# Nanobody mutations against a Nocardioides WXG100 protein

Target, a WXG100 family type VII secretion target from Nocardioides (possibly a single domain): MSHPSEFGHGDGVLHRAADLVSDARRDLAAQARTLDAQVAGVRGRWGGAGAAAFFRLHQAWTEQQEAVTGALDGLSSALVETERDNTGVDEEAGTFLADLIARLGAVRA

Starting nanobody (VHH): EVQLVESGGGLVQAGGSLRLSCAASGFIFSSNLMTWYRQAPGKEREWVAAILPSGVTGYADSVKGRFTISRDNSKNTVYLQMNSLKPEDTAVYYCNVLLPDEDGEVTDYWGQGTQVTVSS

Modelled complex:
């Protein structure tokens, strides 16, 4: 059991890890939004249905990126909750990481 | 400063092949959609091919099966392999990227273009 004094402003390792995860999530979300705008700009220039497969594949990729972003949100939240509640650290993190790996495997497939 | 520099154009007989290159700088190449366009004399600029960061590609119907777009992120370069060239492929070929401005709206960046001339 940890006390707040053991996790002073420089000791919040799990909160700092959560911040890094949140930053990565924000960066991925921004890249996805930029790519969506780029694809929309190109779509207006093709003049027809000739790229339908391209747009469907981009949409599928976007859905997978949303799943990754959601998993990163969950990881960030779990890290903060774990630092606040030391008794749940290994089980909660392990379950979450297993889910993230499964989602990433589905994206690659 | 965003720069796109096309090369590889030239004069070729119908049925021949050319490989165009576009060297990019001034942005994170690996994260961005890259596109080839062309403009024939007296015509509007038209889309030819696009490639996503994931490697997914799209082609105009007039070039599908003959042209292949690819990218090499280690060299910040996008390519257009053009096979079975026809006189109607004669055009200036442009590399393009759409990048967000300060307002978040995407803005075109174009290279100077490379001339492809296909003789019959």

The site spanned two helical stretches of the target and the loop between them, around R45 and W46. Initially, the binder's CDR1 lay against target Q38, V39 and V42, and its CDR2 against target L35, W46, F54, L57 and H58. CDR3 ran along target T34 to G41 and formed a salt bridge from its D108 to target R45.

Residues are numbered sequentially along each chain, not by an antibody scheme. The structures were predicted, and binding outcomes were computed from their interfaces rather than measured.

## Step 1: L33S

L33S made predicted binding much weaker. In CDR1, L33 had packed against target Q38, V39 and V42, with a backbone hydrogen bond to Q38. The variant could not be placed reliably, possibly because serine is too small and polar to cover the valines.

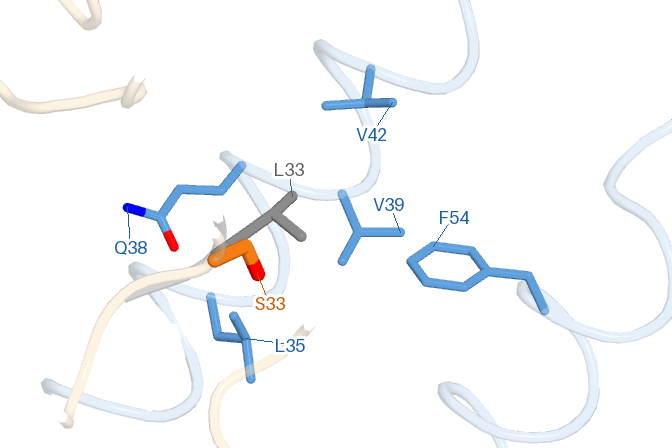
L33S overlaid on the earlier pose near target Q38, V39 and V42, with the old side chain gray, the new one orange and target residues blue. Here and below, any dashes link polar atoms that lie close in one sampled model; the text goes by what most predictions agree on, which may be fewer bonds.

## Step 2: T35R

The predicted effect of T35R was much weaker binding. Binder T35, in CDR1, had made no consistent target contact, and the variant had no dependable pose. A long, positive side chain may have been hard to accommodate near target R45.

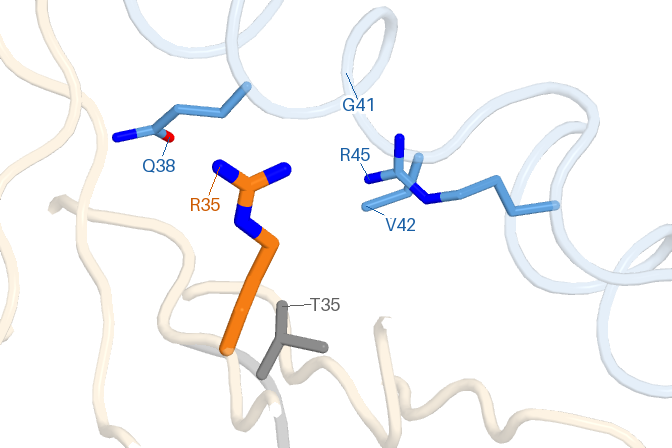
T35R with target Q38, G41, V42 and R45.

## Step 3: V56L

The predicted effect of V56L on binding, judged against the running best, was an improvement. In CDR2, valine had packed against target F54 and L57, whereas leucine kept only L57. Binder T35 gained contact with target W46, and binder D61 with target G48 and the A49 backbone, while contacts with target L35, V39 and R45 were lost. The benefit may therefore have come from a resettling of the interface. V56L was carried forward.

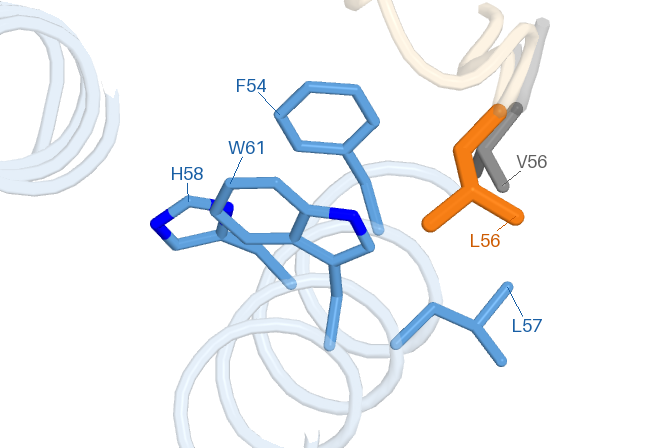
V56L with target F54, L57, H58 and W61.

## Step 4: T57M

Our calculations indicated that T57M was roughly neutral toward complex formation. Both side chains at this CDR2 position only grazed target F54, suggesting a peripheral role. Binder L56 picked up target F54 and H58 without evident benefit, and T57M was not kept.

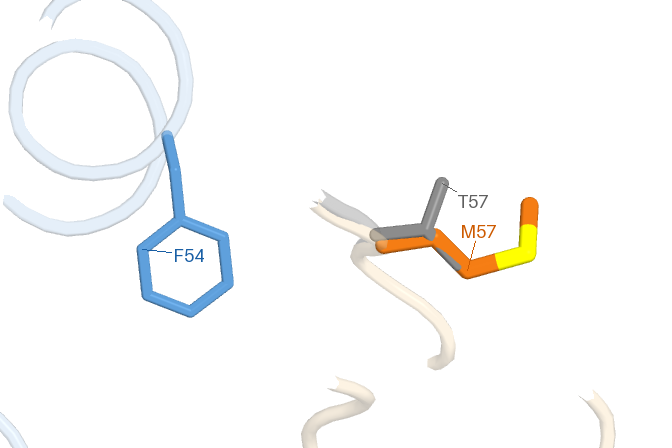
T57M with target F54.

## Step 5: G58Y

The G58Y substitution reduced predicted affinity and was dropped. Binder G58, in CDR2, had only brushed target F54. Tyrosine packed against target A53 and F54, but binder N32 and L33 lost contacts with target Q38, including the backbone hydrogen bond. The ring may have levered CDR1 away.

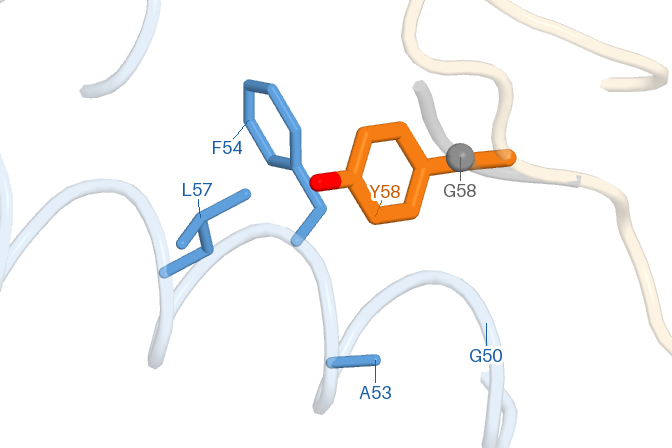
G58Y with target G50, A53, F54 and L57.

## Step 6: P53T

P53T made modelled binding much weaker. This CDR2 proline had rested on target L35, and no trustworthy pose emerged with threonine. Proline probably supplied both a nonpolar surface and a constraint on the loop's shape.

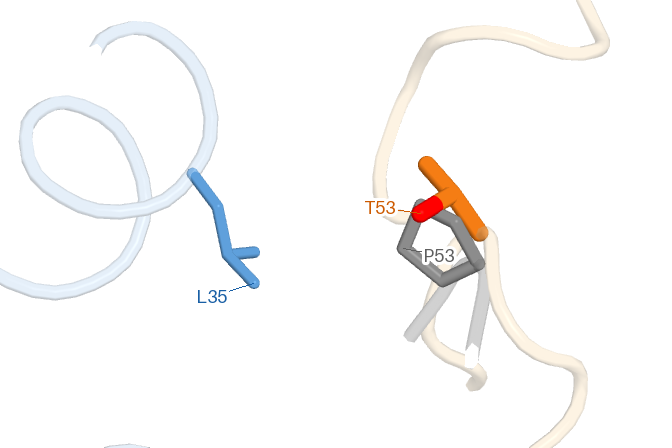
P53T with target L35.

## Step 7: S54Y

With S54Y, binding was expected to become much stronger. In CDR2, serine had contacted only target W61. Tyrosine packed against target L35 and W61 and hydrogen-bonded to target H58. Binder L52 also regained target L35, and binder L56 met target F54 and H58. An aromatic ring with a hydroxyl appeared to suit this hydrophobic patch with a histidine at its side. S54Y joined V56L in the running best.

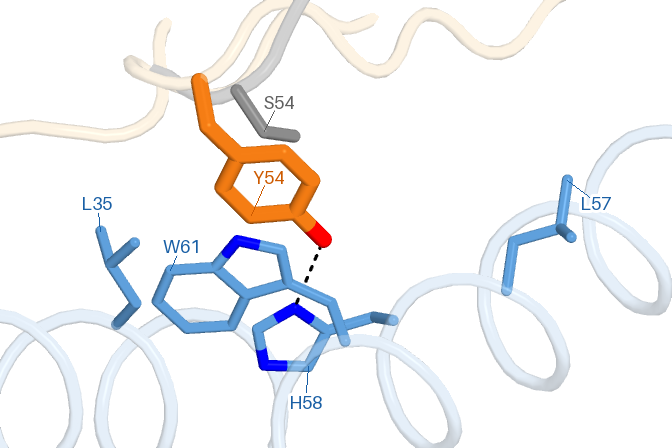
S54Y with target L35, L57, H58 and W61.

## Step 8: L33M

Judged against the running best, the computed effect of L33M on binding was about neutral. Methionine preserved leucine's contacts with target Q38 and V42 and also reached target W46 and F54, while binder T35 lost W46. Either sizeable nonpolar side chain seemed adequate, and leucine stayed.

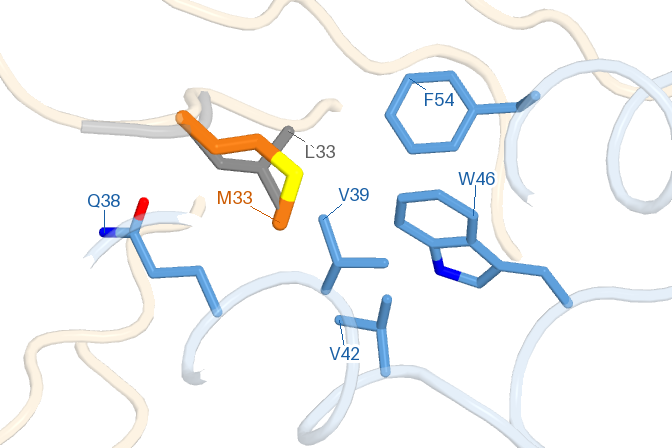
L33M with target Q38, V39, V42, W46 and F54.

## Step 9: P100Y

Calculations indicated that P100Y neither clearly favored nor disfavored complex formation. In CDR3, proline now lay against target A37, and tyrosine did the same. The larger ring found no additional partner and was not adopted.

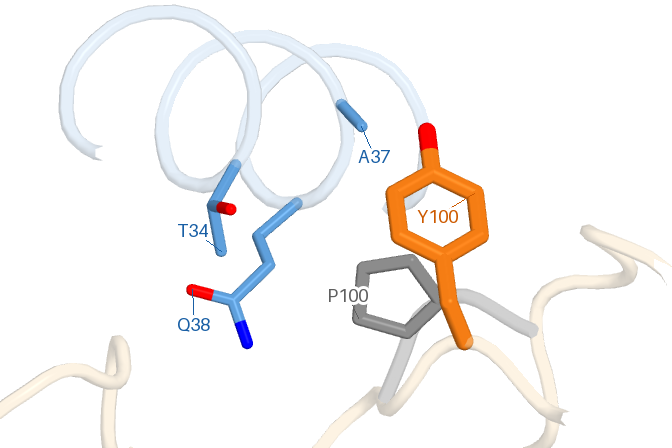
P100Y with target T34, A37 and Q38.

## Step 10: G58D

The G58D substitution lowered predicted affinity and was discarded. Unlike glycine, aspartate hydrogen-bonded to target W46 and the A51 backbone and packed against target G50 and F54. However, binder T35 lost target W46, binder Y37 switched its hydrogen bond from W46 to target R45, and binder W47 lost target A51. The new contacts apparently did not repay this disruption.

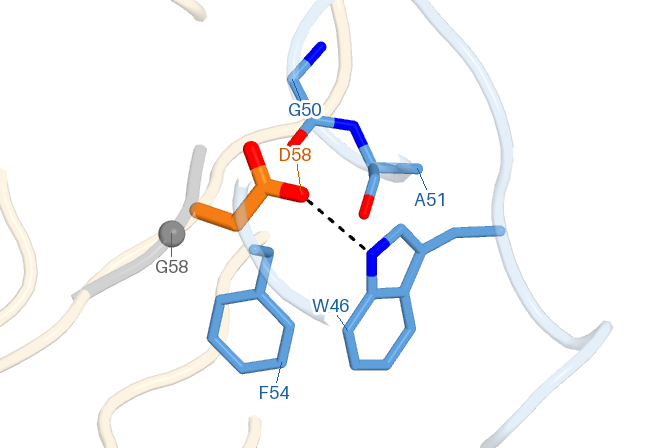
G58D with target W46, G50, A51 and F54.

## Step 11: Y54W

Y54W made predicted binding weaker, so tyrosine stayed. Tryptophan still packed against target L35 and W61 but made no hydrogen bond to target H58. Binder L52 and L56 also lost H58, and L52 lost target L35. Aromatic bulk alone seemed insufficient.

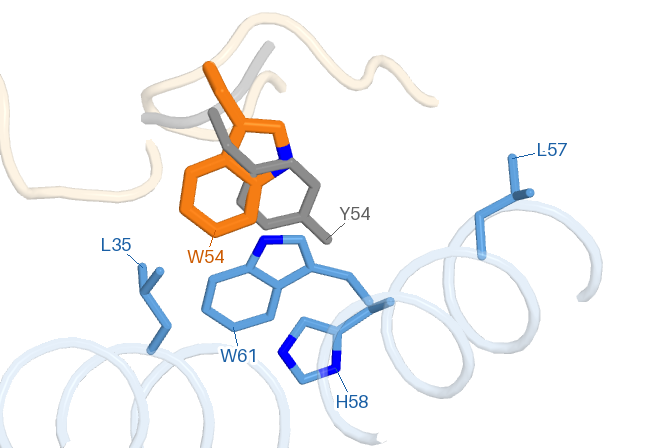
Y54W with target L35, L57, H58 and W61.

## Step 12: Y54Q

The expected effect of Y54Q was weaker binding. Of tyrosine's target partners, glutamine retained only W61, and binder L52 and L56 lost the same contacts as with tryptophan. Together, these variants suggested that tyrosine's shape and hydroxyl placement both mattered, and it was retained.

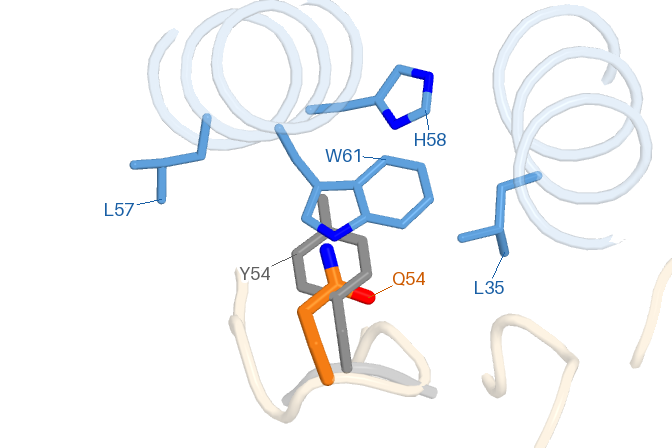
Y54Q with target L35, L57, H58 and W61.

## Step 13: G58N

Relative to the running best, the predicted effect of G58N was a large reduction in binding. Asparagine packed against target W46 and F54, but disturbed binder T35, Y37 and W47 as aspartate had, without forming aspartate's hydrogen bonds. Every replacement tried for this glycine displaced other contacts, suggesting little room for a side chain.

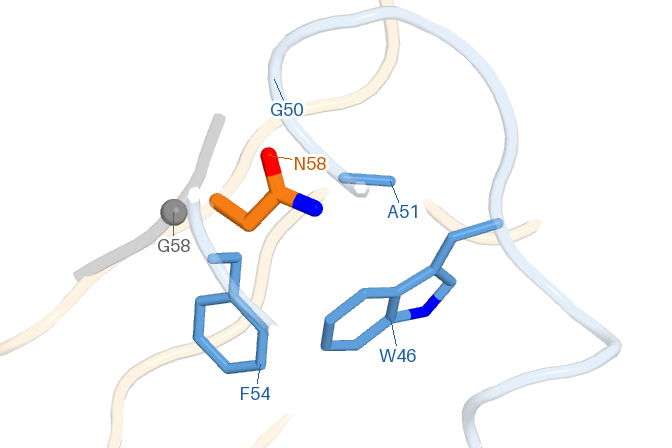
G58N with target W46, G50, A51 and F54.

## Step 14: A50N

Our calculations indicated that A50N strongly disfavored complex formation. This CDR2 alanine had sat against target W46 and F54, and asparagine kept only F54. Binder T35 lost W46, binder Y37 moved from W46 to target R45, and binder L52 lost target L35. A larger, polar group probably fitted poorly against the aromatic rings.

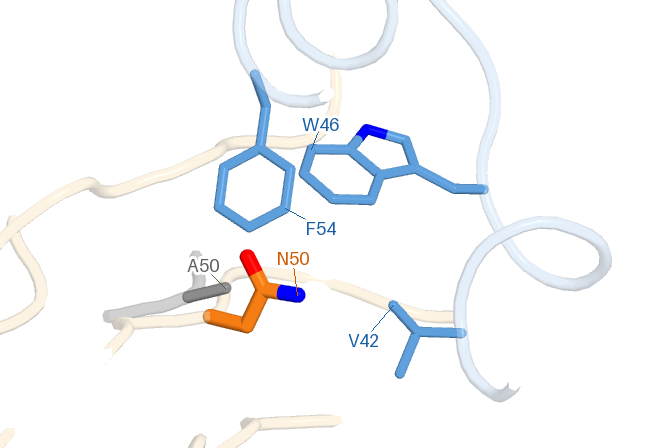
A50N with target V42, W46 and F54.

## Step 15: L52F

The L52F substitution reduced modelled affinity and was not kept. In CDR2, phenylalanine contacted target L35, F54 and H58, just as leucine had. However, binder Y54 lost its hydrogen bond to H58 and binder L56 no longer packed there, so the ring may have crowded its neighbors.

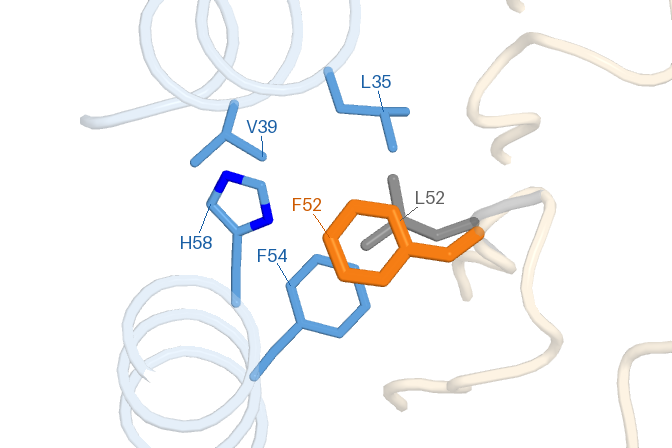
L52F with target L35, V39, F54 and H58.

## Step 16: P100V

P100V left predicted binding about the same. Valine kept proline's contact with target A37 and added target T34, while binder N32 stopped packing on target Q38 and binder V106 lost A37. The position appeared tolerant, and proline remained.

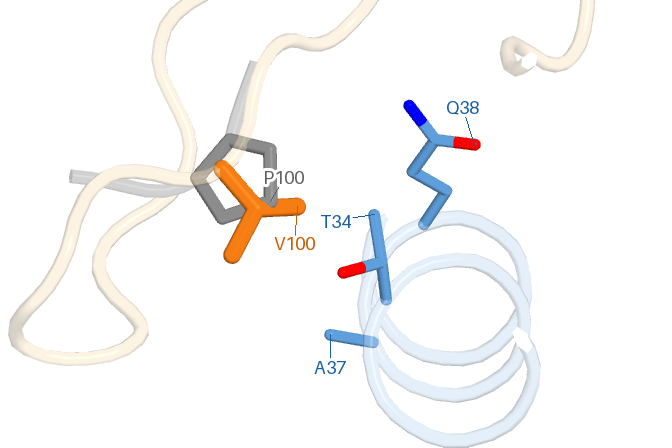
P100V with target T34, A37 and Q38.

## Step 17: L33S

L33S, now in the V56L and S54Y background, was expected to weaken binding greatly. Leucine had contacted target Q38 and V42, and serine again yielded no reliable pose. The CDR2 mutations seemingly could not replace this nonpolar anchor.

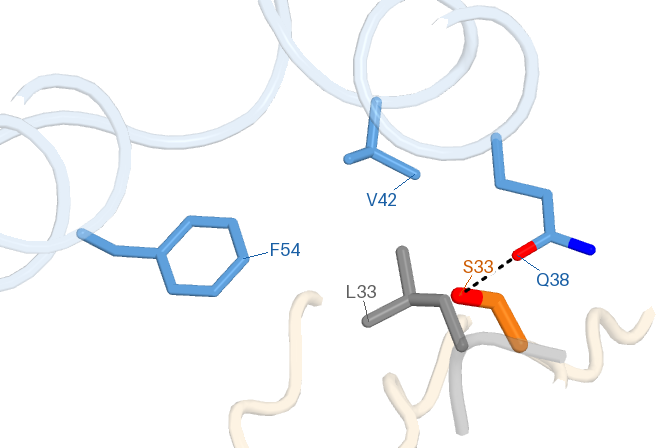
L33S with target Q38, V42 and F54.

## Step 18: L56S

Against the running best, the computed effect of L56S was a large drop in binding. Leucine had covered target F54, L57 and H58, and the serine variant could not be positioned with confidence. The order of leucine, valine and serine suggested that this position rewarded hydrophobic reach.

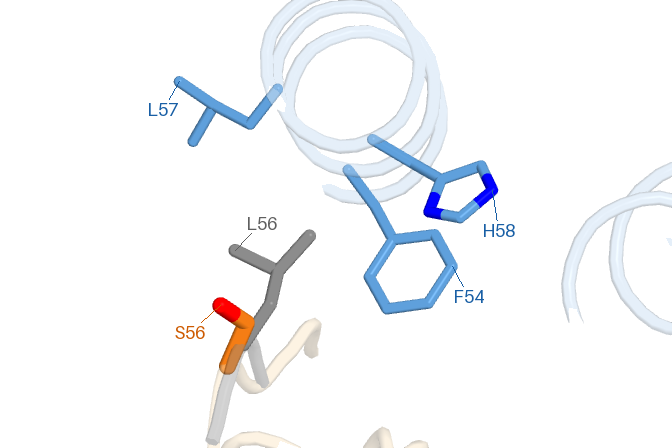
L56S overlaid on the earlier pose near target F54, L57 and H58.

## The best design and what the target wants

The best design carried S54Y and V56L: EVQLVESGGGLVQAGGSLRLSCAASGFIFSSNLMTWYRQAPGKEREWVAAILPYGLTGYADSVKGRFTISRDNSKNTVYLQMNSLKPEDTAVYYCNVLLPDEDGEVTDYWGQGTQVTVSS

It was predicted to bind far better than the starting nanobody, although confidence in its modelled interface was only moderate.

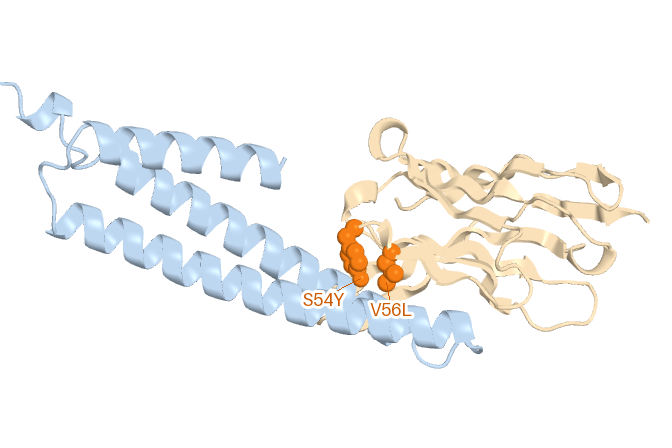
The final complex, with the target pale blue, the binder pale orange and the side chains changed from the start shown as orange spheres.

The predictions favored a closely fitted, largely hydrophobic CDR2 over target L35, F54, L57, H58 and W61. On the binder, this meant leucine at 52 and 56, proline at 53 and tyrosine at 54, whose hydrogen bond to target H58 neither tryptophan nor glutamine reproduced. Binder position 33 needed a sizeable nonpolar residue, leucine or methionine, against target Q38 and V42.

Near target W46 and F54, the predictions favored keeping binder A50 and G58 small. Binder positions 57 and 100 tolerated the mutations tried but gained nothing. Framework contacts from binder Y37, W47 and D61, and the salt bridge from binder D108 to target R45, completed the interface, though these residues were never mutated.

The binder changes to avoid, by these predictions, were small polar residues at 33, 53 or 56, arginine at 35, and added bulk at 50, 52 or 58. New contacts tended not to help when they came at the expense of existing ones with target Q38, W46 or H58.